Nanobody variants against a Streptomyces DUF4192 family protein

The starting design was a 121-residue nanobody (VHH), modelled against a largely helical surface of a DUF4192 family protein from Streptomyces. The target sequence may represent one domain of that protein. All structures and binding effects described here were computed, and none was measured. Residues are numbered sequentially along each chain, without an antibody numbering scheme.

Target: MVSSEIILGLQDPQTRDAALSTGEGDDLPYERQLWGNLARRCVPPHTDKAPPLLTLLGWAAWRQGDTTTASHAFTDALDIYPGYTLAGLLLGEIRTECDPASILEVFRDEAARFTASRADLDTL

Starting nanobody: QVQLQESGGGLVQAGGSLRLSCAASGTISNSYYMGWYRQAPGKEREFVAAIDWNGHTNYADSVKGRFTISRDNAKNTVYLQMNSLKPEDTAVYYCAVHSIDYRRGYFAEYWGQGTQVTVSS

Computed backbone of the complex, before any changes:
């Protein structure tokens, strides 16, 4: 899988949301390195592809307790596209010291509902 | 549960100003991200500006320096001050509220009905 295929796949909200809902604590250092490397490959004319990757980077960093890296990554996503709502929400939540475990539960609940909807379509 | 009511749209000459308001009614969490979007005929809806519950703002490049978003927490109202208006700002302007609904386990999203802004040359 070439890096461009992974980057383009993460533009799809379903694929991005699946990535937000996964990952165990021991996987987080790997995920940070992966998302950071992919985000740095989003150079002109593909700079506008970086916000989902920066958001995934910030999310992984936040789950490790690294709120400084998380805030920078969410801010960088918003600098590229100020309307990237997910980064804006997460940046607001980090500023109020929300526990990321509570947000992870929301991501997992969303992912589970989406998977159930796909299963219903598959039975047609 | 949350209803959004936009007001302040209208017809204005190029170079003029308008102030949009969006009043939220119903139950809103303390943590919400509130913003403005616009849609011109034949175009996709685009982001204009947003403000979070900490007072931090974001603007589309096309409106920076001309538009200012602000809010009144006591009234659950956000404002969009639009100065130096151009014909290309002509659109229906929509207010939206985004938040995390921890009780129901989803991202909540509410939209207003829109208000027309028309900038004549």
């Amino acid at each position: 899988m070439v890096s461009s295929e992974i980057i383009l796949g993460l533009q799809d909200p379903q694929t991005r949301d699946a990535a937000l809902s996964t990952g165990e604590g021991d996987d987080l250092p790997y995920e940070r390195q992966l998302w950071g490397n992919l985000a740095r490959r989003c150079v002109p004319p593909h700079t506008d592809k970086a916000p989902p990757l920066l958001t995934l980077l910030g999310w992984a960093a936040w789950r490790q307790g690294d709120t400084t890296t998380a805030s920078h990554a969410f801010t960088d996503a918003l600098d590229i596209y100020p309307g990237y709502t997910l980064a804006g929400l997460l940046l607001g939540e980090i500023r109020t010291e929300c526990d990321p475990a509570s947000i992870l539960e929301v991501f997992r609940d969303e992912a589970a509902r989406f998977t159930a909807s796909r299963a219903d379509l598959d039975t047609l | 549960q949350v209803q959004l009511q936009e007001s302040g749209g209208g017809l204005v000459q190029a170079g003029g100003s308008l102030r949009l308001s969006c009043a939220a009614s119903g139950t809103i969490s303390n943590s919400y991200y509130m913003g403005w979007y616009r849609q011109a005929p034949g175009k996709e809806r685009e982001f204009v500006a947003a403000i979070d519950w900490n007072g931090h703002t974001n603007y589309a490049d096309s409106v920076k320096g001309r538009f200012t978003i602000s809010r009144d927490n006591a009234k659950n109202t956000v404002y969009l001050q639009m100065n130096s208006l151009k014909p290309e700002d002509t659109a229906v302007y929509y207010c939206a509220v985004h938040s995390i609904d921890y009780r129901r386990g989803y991202f909540a999203e509410y939209w207003g009905q829109g208000t027309q802004v028309t900038v004549s040359s």

On one side of the site, the nanobody's framework residue F47 lay against target Y81, P82 and G83, and its Y37 hydrogen-bonded to target T85. In CDR1, Y33 covered target T85, G88 and L89. In CDR2, W53 rested on target L89, G92, E93 and T96, N54 hydrogen-bonded to the backbone of target G92, and D52 and H56 met target R95 with a salt bridge and a hydrogen bond, respectively.

CDR3 covered the other side. Its H98 touched target T85 and L89, while I100 and Y102 shared a patch around target E93, I103 and V106. Binder F107 lay among target L86, L89, V106, F107 and E110 (both chains had a phenylalanine at 107). Each variant was made from, and compared with, the best design up to that point, called the reference.

1. I100L and D101L, in CDR3, greatly reduced predicted binding. In the reference, binder I100 lay against target E93, I103 and V106, and D101 only grazed V106. The variant could not be placed reliably on the target, so its contacts were unknown. Leucine changed the branching at 100 and removed a charge at 101, and the two effects could not be separated. The starting design remained the reference.

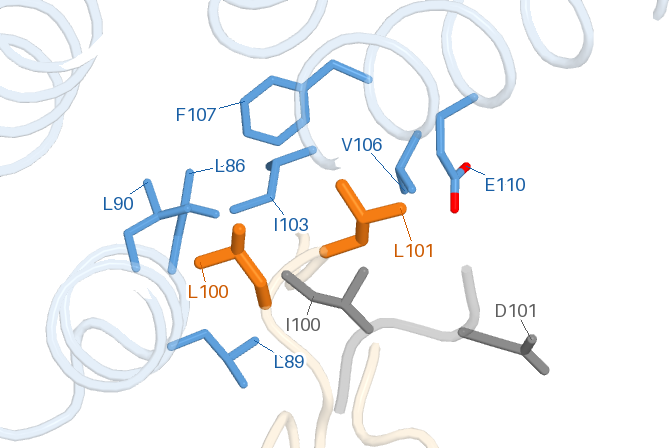
I100L and D101L overlaid on the reference pose near target I103, V106 and F107, with old side chains in gray, new ones in orange and target residues in blue. Only one of the repeated predictions is pictured each time, with dashes for its possible hydrogen bonds; some don't hold up in repeat predictions, and the text doesn't count them.

2. Y33G in CDR1 and N54S in CDR2 were predicted to be strongly deleterious, and neither was kept. Binder Y33 had covered target T85, G88 and L89, and N54 had hydrogen-bonded to the backbone of target G92. No dependable pose emerged. Glycine would leave the first patch uncovered and the shorter serine might not reach G92, so either could have contributed.

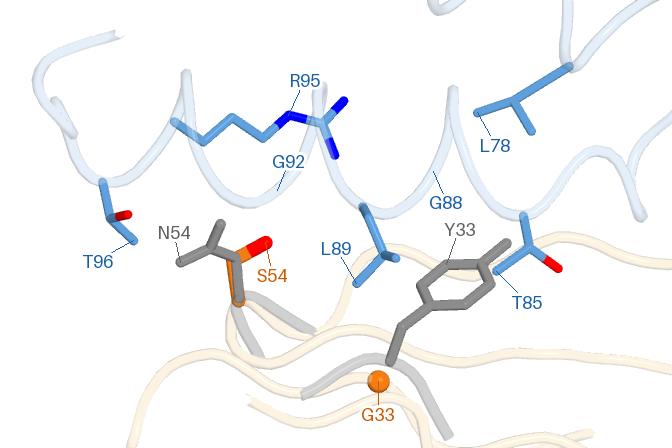
Y33G and N54S overlaid on the reference pose, with target T85, G88, L89 and G92.

3. With Y106N and F107R in CDR3, the variant ranked far worse and was dropped. Binder Y106 had leaned on target E110, and binder F107 had occupied the mostly hydrophobic patch around target L86, L89, V106 and F107. The binding mode became uncertain. A charged arginine would plausibly be costly among those nonpolar side chains, although the loss of the ring at 106 may also have mattered.

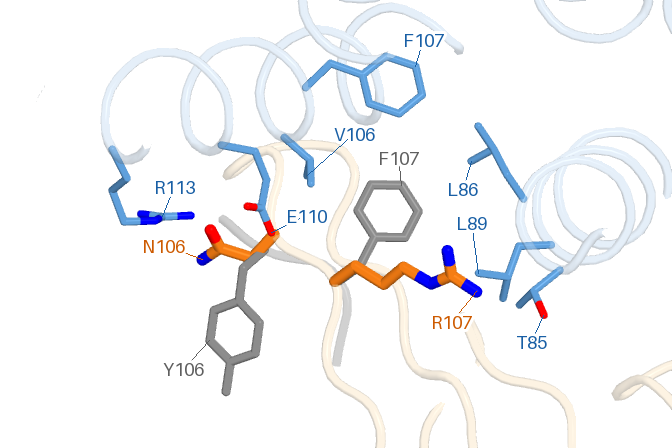
Y106N and F107R overlaid on the reference pose, with target L86, L89, V106, F107 and E110.

4. Predicted affinity fell sharply with I100S and F107Y, and the reference stayed the same. Both original binder residues had touched target V106, with I100 also reaching I103 and F107 reaching L86 and L89. The model did not settle on a trustworthy pose. Each replacement brought a hydroxyl to a largely nonpolar contact, and serine also removed bulk, which may explain the result.

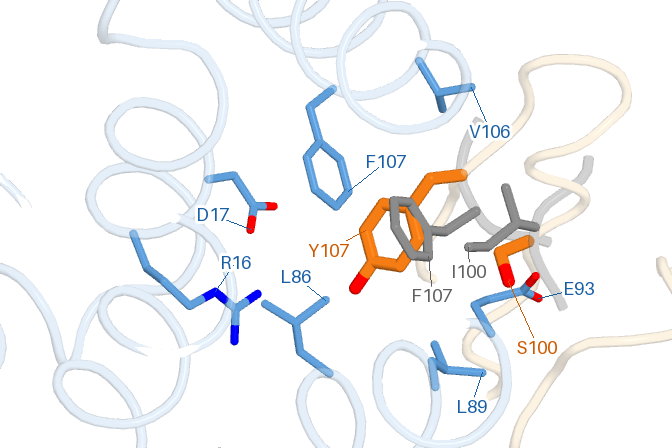
I100S and F107Y, with target L86, L89, E93, V106 and F107.

5. The variant carrying N54K and Y59V, in CDR2, was predicted to bind worse and was set aside. Binder K54 rested against target T96 and no longer made asparagine's hydrogen bond to the G92 backbone. Position 59 only brushed target P82 with either side chain, and binder F107 lost its contact with target V106. The missing hydrogen bond was a plausible cause, though N54K was not tested alone.

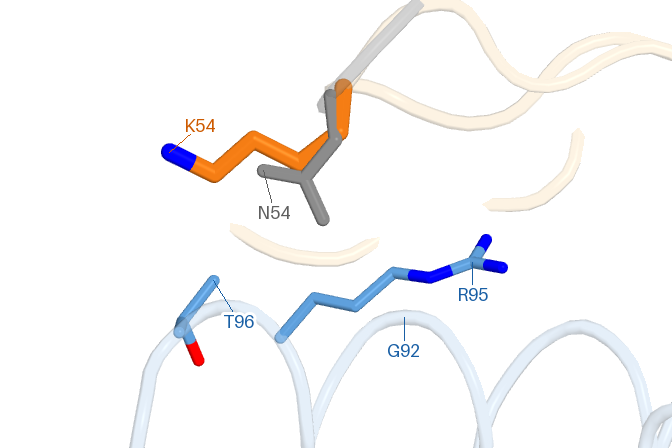
N54K, with target G92, R95 and T96.

6. S99G and F107L, in CDR3, improved predicted binding. Position 99 stayed at the fringe of target L89. Binder L107 kept the contact with target F107 and both the packing and the backbone hydrogen bond with E110, but gave up L86, L89 and V106. Binder Y106 also eased away from E110. These losses did not explain the gain; a smaller hydrophobic residue or a more flexible glycine may have let the loop settle more comfortably. This variant became the reference.

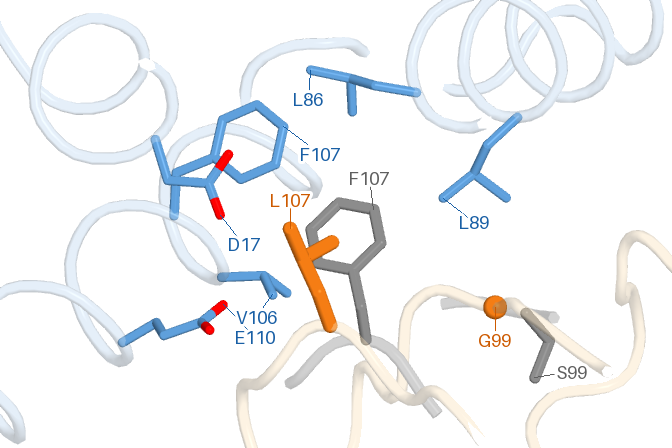
S99G and F107L, with target L86, L89, V106, F107 and E110.

7. S31F in CDR1 and Y102H in CDR3 ranked far worse than the new reference and were not retained. Binder S31 had skimmed target E93, and F31 found no consistent partner. H102 preserved tyrosine's hydrogen bond to E93 but lost its packing against target C98, S102, I103 and V106. Binder W53 also came away from target L89, G92 and E93. This suggested that the hydrogen bond alone was not enough at 102, though F31 may have shared in the disruption.

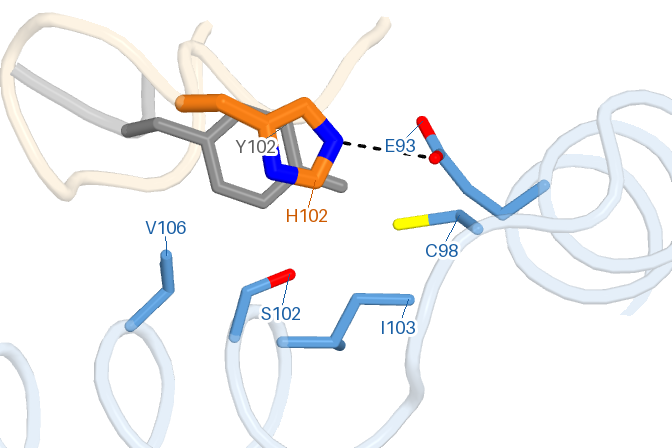
Y102H, with target E93, C98, S102, I103 and V106.

8. Y33I in CDR1 and Y106R in CDR3 increased predicted affinity. Binder Y33 had been lying on target T85 and G88, whereas I33 sat on G88 and L89, a nonpolar surface suited to an aliphatic side chain. Y106 had made only glancing contacts, while R106 lay against target R113. The like charges were close, but arginines can stack through their flat guanidinium groups, which may have offset the repulsion. Binder Y102 gained packing with target E93, and the salt bridge from binder D52 to target R95 disappeared. Both replacements were carried forward in the new reference, with their separate contributions unresolved.

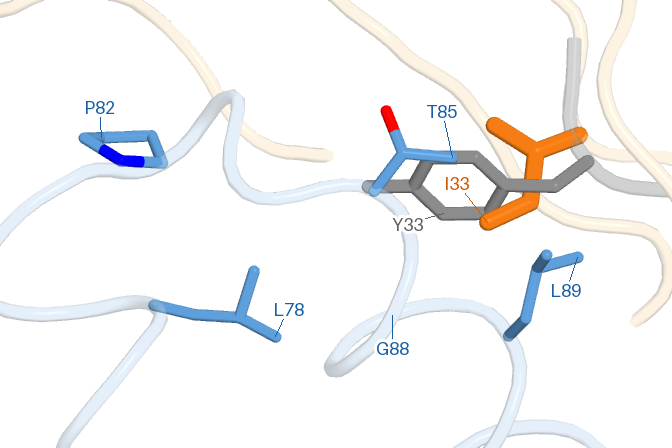
Y33I, with target T85, G88 and L89.

9. R106Y and L107H, in CDR3, were predicted to be highly deleterious and were discarded. Binder R106 had rested on target R113, and L107 on target F107. The variant's position on the target was left uncertain. Tyrosine at 106 had been compatible with a defined pose in earlier designs, so the polar histidine facing a hydrophobic patch was the likelier cause of that uncertainty.

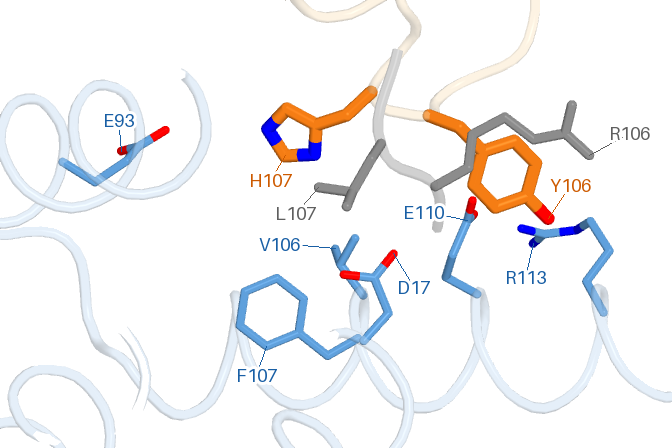
R106Y and L107H overlaid on the reference pose, with target V106, F107, E110 and R113.

10. Predicted binding was much reduced by I33Y in CDR1 and R106W in CDR3, leaving the reference in place. Binder Y33 returned to target T85 and G88 and gave up L89. W106 lay against target E110 instead of R113, and binder Y102 lost its packing with target E93. Aromatic residues at these positions thus undid the contacts gained in variant 8, consistent with a preference for at least one of I33 and R106.

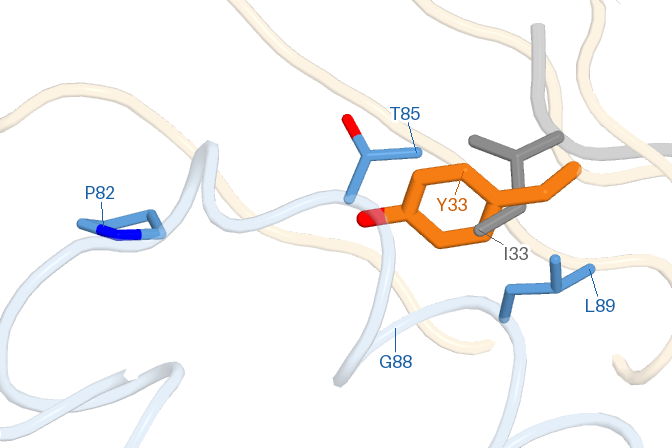
I33Y, with target T85, G88 and L89.

11. R104K with L107A, in CDR3, ranked worse and was not adopted. The backbone hydrogen bonds from binder 104 to target R113 and from binder 107 to target E110 both survived, but alanine no longer reached target F107. Binder R106 gained contact with E110, and binder Y37 lost its hydrogen bond to target T85. Position 107 probably needed more hydrophobic bulk than a methyl group, although an effect of lysine was not excluded.

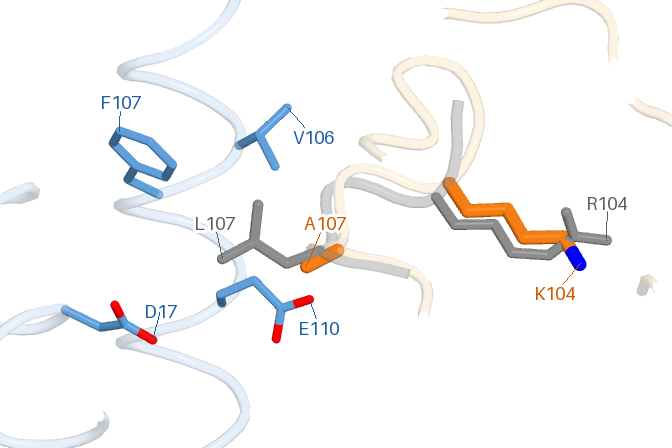
R104K and L107A, with target V106, F107 and E110.

12. I33L in CDR1 and I100L in CDR3 left predicted binding essentially unchanged, so the reference was kept. Binder L33 added target T85 to G88 and L89, and L100 added target L89 and E93 to I103 and V106. The salt bridge between binder D52 and target R95 returned, while binder Y102 lost its packing with E93. The wider contacts brought no net gain. Leucine's tolerance at 100 pointed to D101L as the likelier problem in variant 1, though the surrounding sequence had since changed.

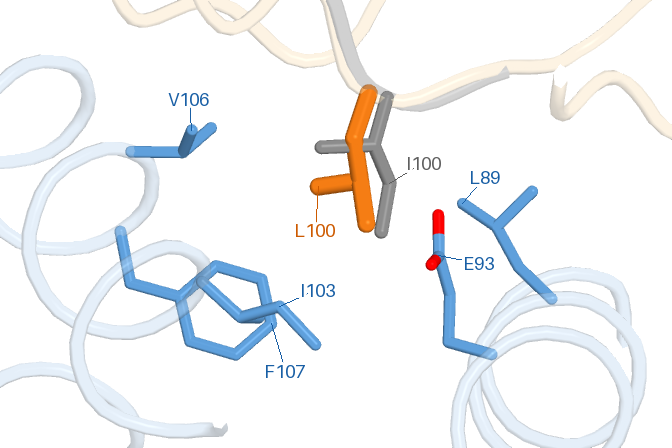
I100L, with target L89, E93, I103 and V106.

13. The CDR3 pair I100M and R106Y was predicted to bind far worse and was rejected. Binder M100 kept target I103 but exchanged V106 for L90 and F107. Y106 touched target E110 and R113, and binder S31 gained a hydrogen bond to target E93. The contacts offered no clear explanation, particularly as a like-charge pairing had been removed. The longer, flexible methionine may have fitted poorly, or arginine may have suited 106 better.

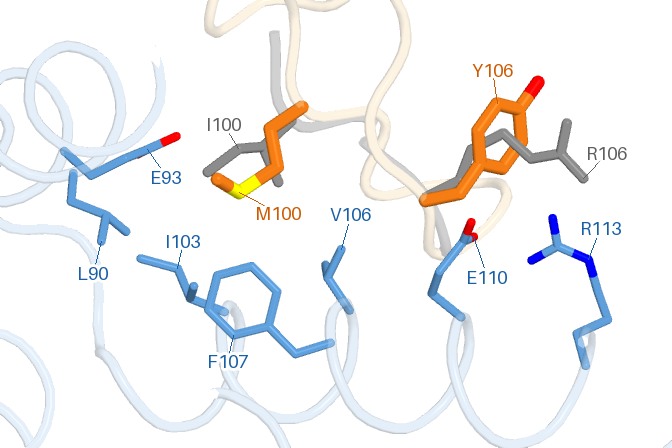
I100M and R106Y, with target L90, I103, V106, F107, E110 and R113.

14. Y59L in CDR2 and H98Q in CDR3 were predicted to be about neutral and did not displace the reference. Position 59 remained marginal to target P82. Binder Q98 kept histidine's packing against target T85 and added a hydrogen bond to it. Elsewhere, binder R106 gained contact with target E110 and binder Y102 lost its packing with target E93. The new hydrogen bond may have done little more than replace one to water.

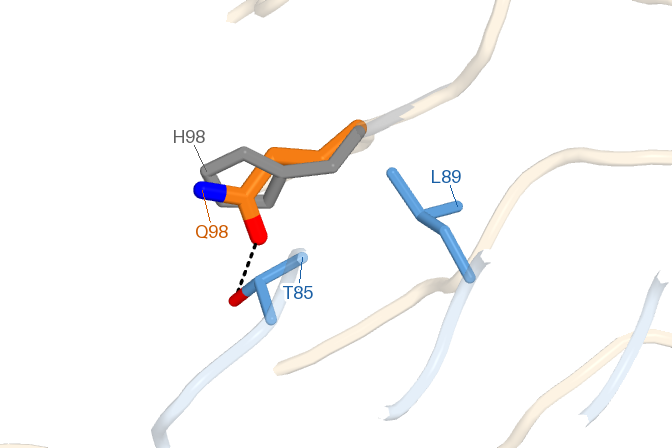
H98Q, with target T85 and L89.

15. Predicted affinity decreased with W53Y in CDR2 and Y102L in CDR3, and both were left behind. Binder W53 had spanned target L89, G92 and E93, but Y53 held no lasting contact. L102 kept target S102 and I103 while losing C98, V106 and E93, including the hydrogen bond. Binder I100 slipped off target I103, and binder R104 lost its backbone hydrogen bond to target R113. New contacts from binder S31 to E93 and binder L107 to V106 apparently did not compensate for the loss of the larger rings.

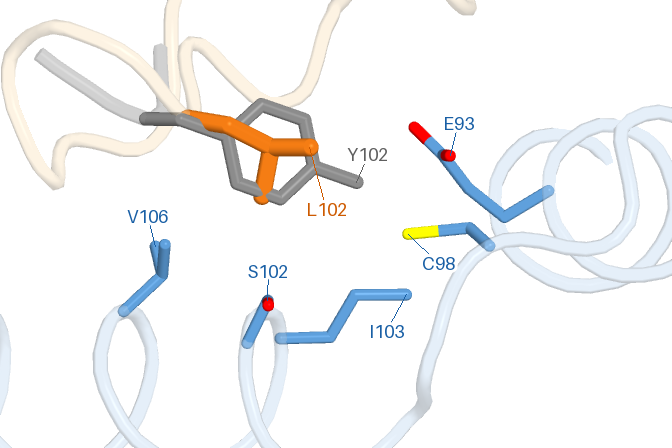
Y102L, with target E93, C98, S102, I103 and V106.

16. S31Y and I33Y, in CDR1, reduced predicted binding and were not kept. Binder S31 had lightly touched target L89 and E93, whereas Y31, like F31 earlier, made no stable contact. Binder Y33 again lay on target T85 and G88 without L89. With R106 retained this time, the result supported an aliphatic residue at 33, although the ring at 31 could also have been responsible.

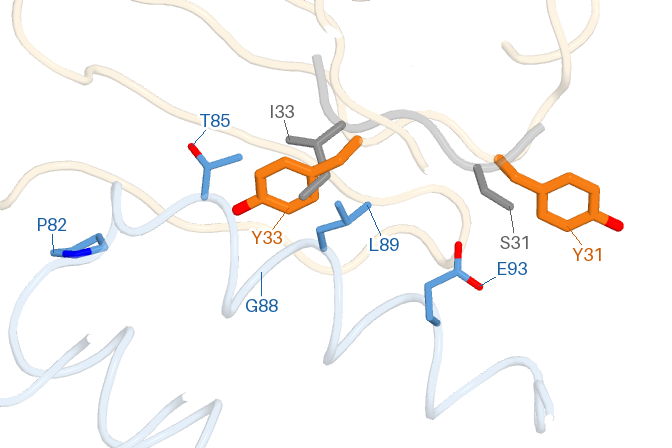
S31Y and I33Y, with target T85, G88, L89 and E93.

The best design overall was variant 8, which carried Y33I, S99G, Y106R and F107L. It was predicted to bind far better than the starting design, and its interface was modelled with confidence.

Final nanobody: QVQLQESGGGLVQAGGSLRLSCAASGTISNSYIMGWYRQAPGKEREFVAAIDWNGHTNYADSVKGRFTISRDNAKNTVYLQMNSLKPEDTAVYYCAVHGIDYRRGRLAEYWGQGTQVTVSS

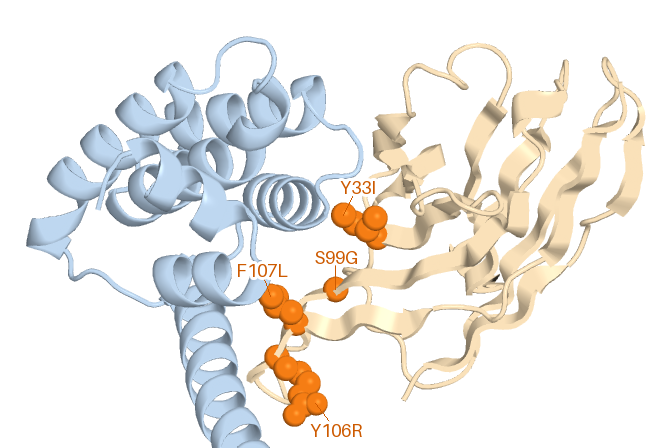
The whole final complex, with the target in pale blue, the nanobody in pale orange and the side chains that differ from the start as orange spheres.

Because replacements came in pairs, the preferences at single positions remained inferences. The predictions favored branched aliphatic side chains on the target's nonpolar patches: isoleucine or leucine at binder 33 over target G88 and L89, either one at binder 100 against target I103 and V106, and leucine at binder 107 against target F107. They also favored keeping binder W53 across target L89 to E93, N54 for its hydrogen bond to the target G92 backbone, and Y102, which combined broad packing with a hydrogen bond to target E93. Arginine at binder 106 was part of the best combination despite its proximity to target R113, and histidine or glutamine suited binder 98 beside target T85. Binder Y37, F47, H56 and N58 supported the final interface but were never varied.

The predictions disfavored variants with polar, charged or very small residues at binder 107, serine or methionine at 100, glycine at 33, aromatic residues at 31, or smaller side chains at 53 and 102. Once I33 and R106 were in place, every variant that restored a ring at either position ranked worse. Extra contacts, a hydrogen bond or a salt bridge did not by themselves ensure better predicted binding.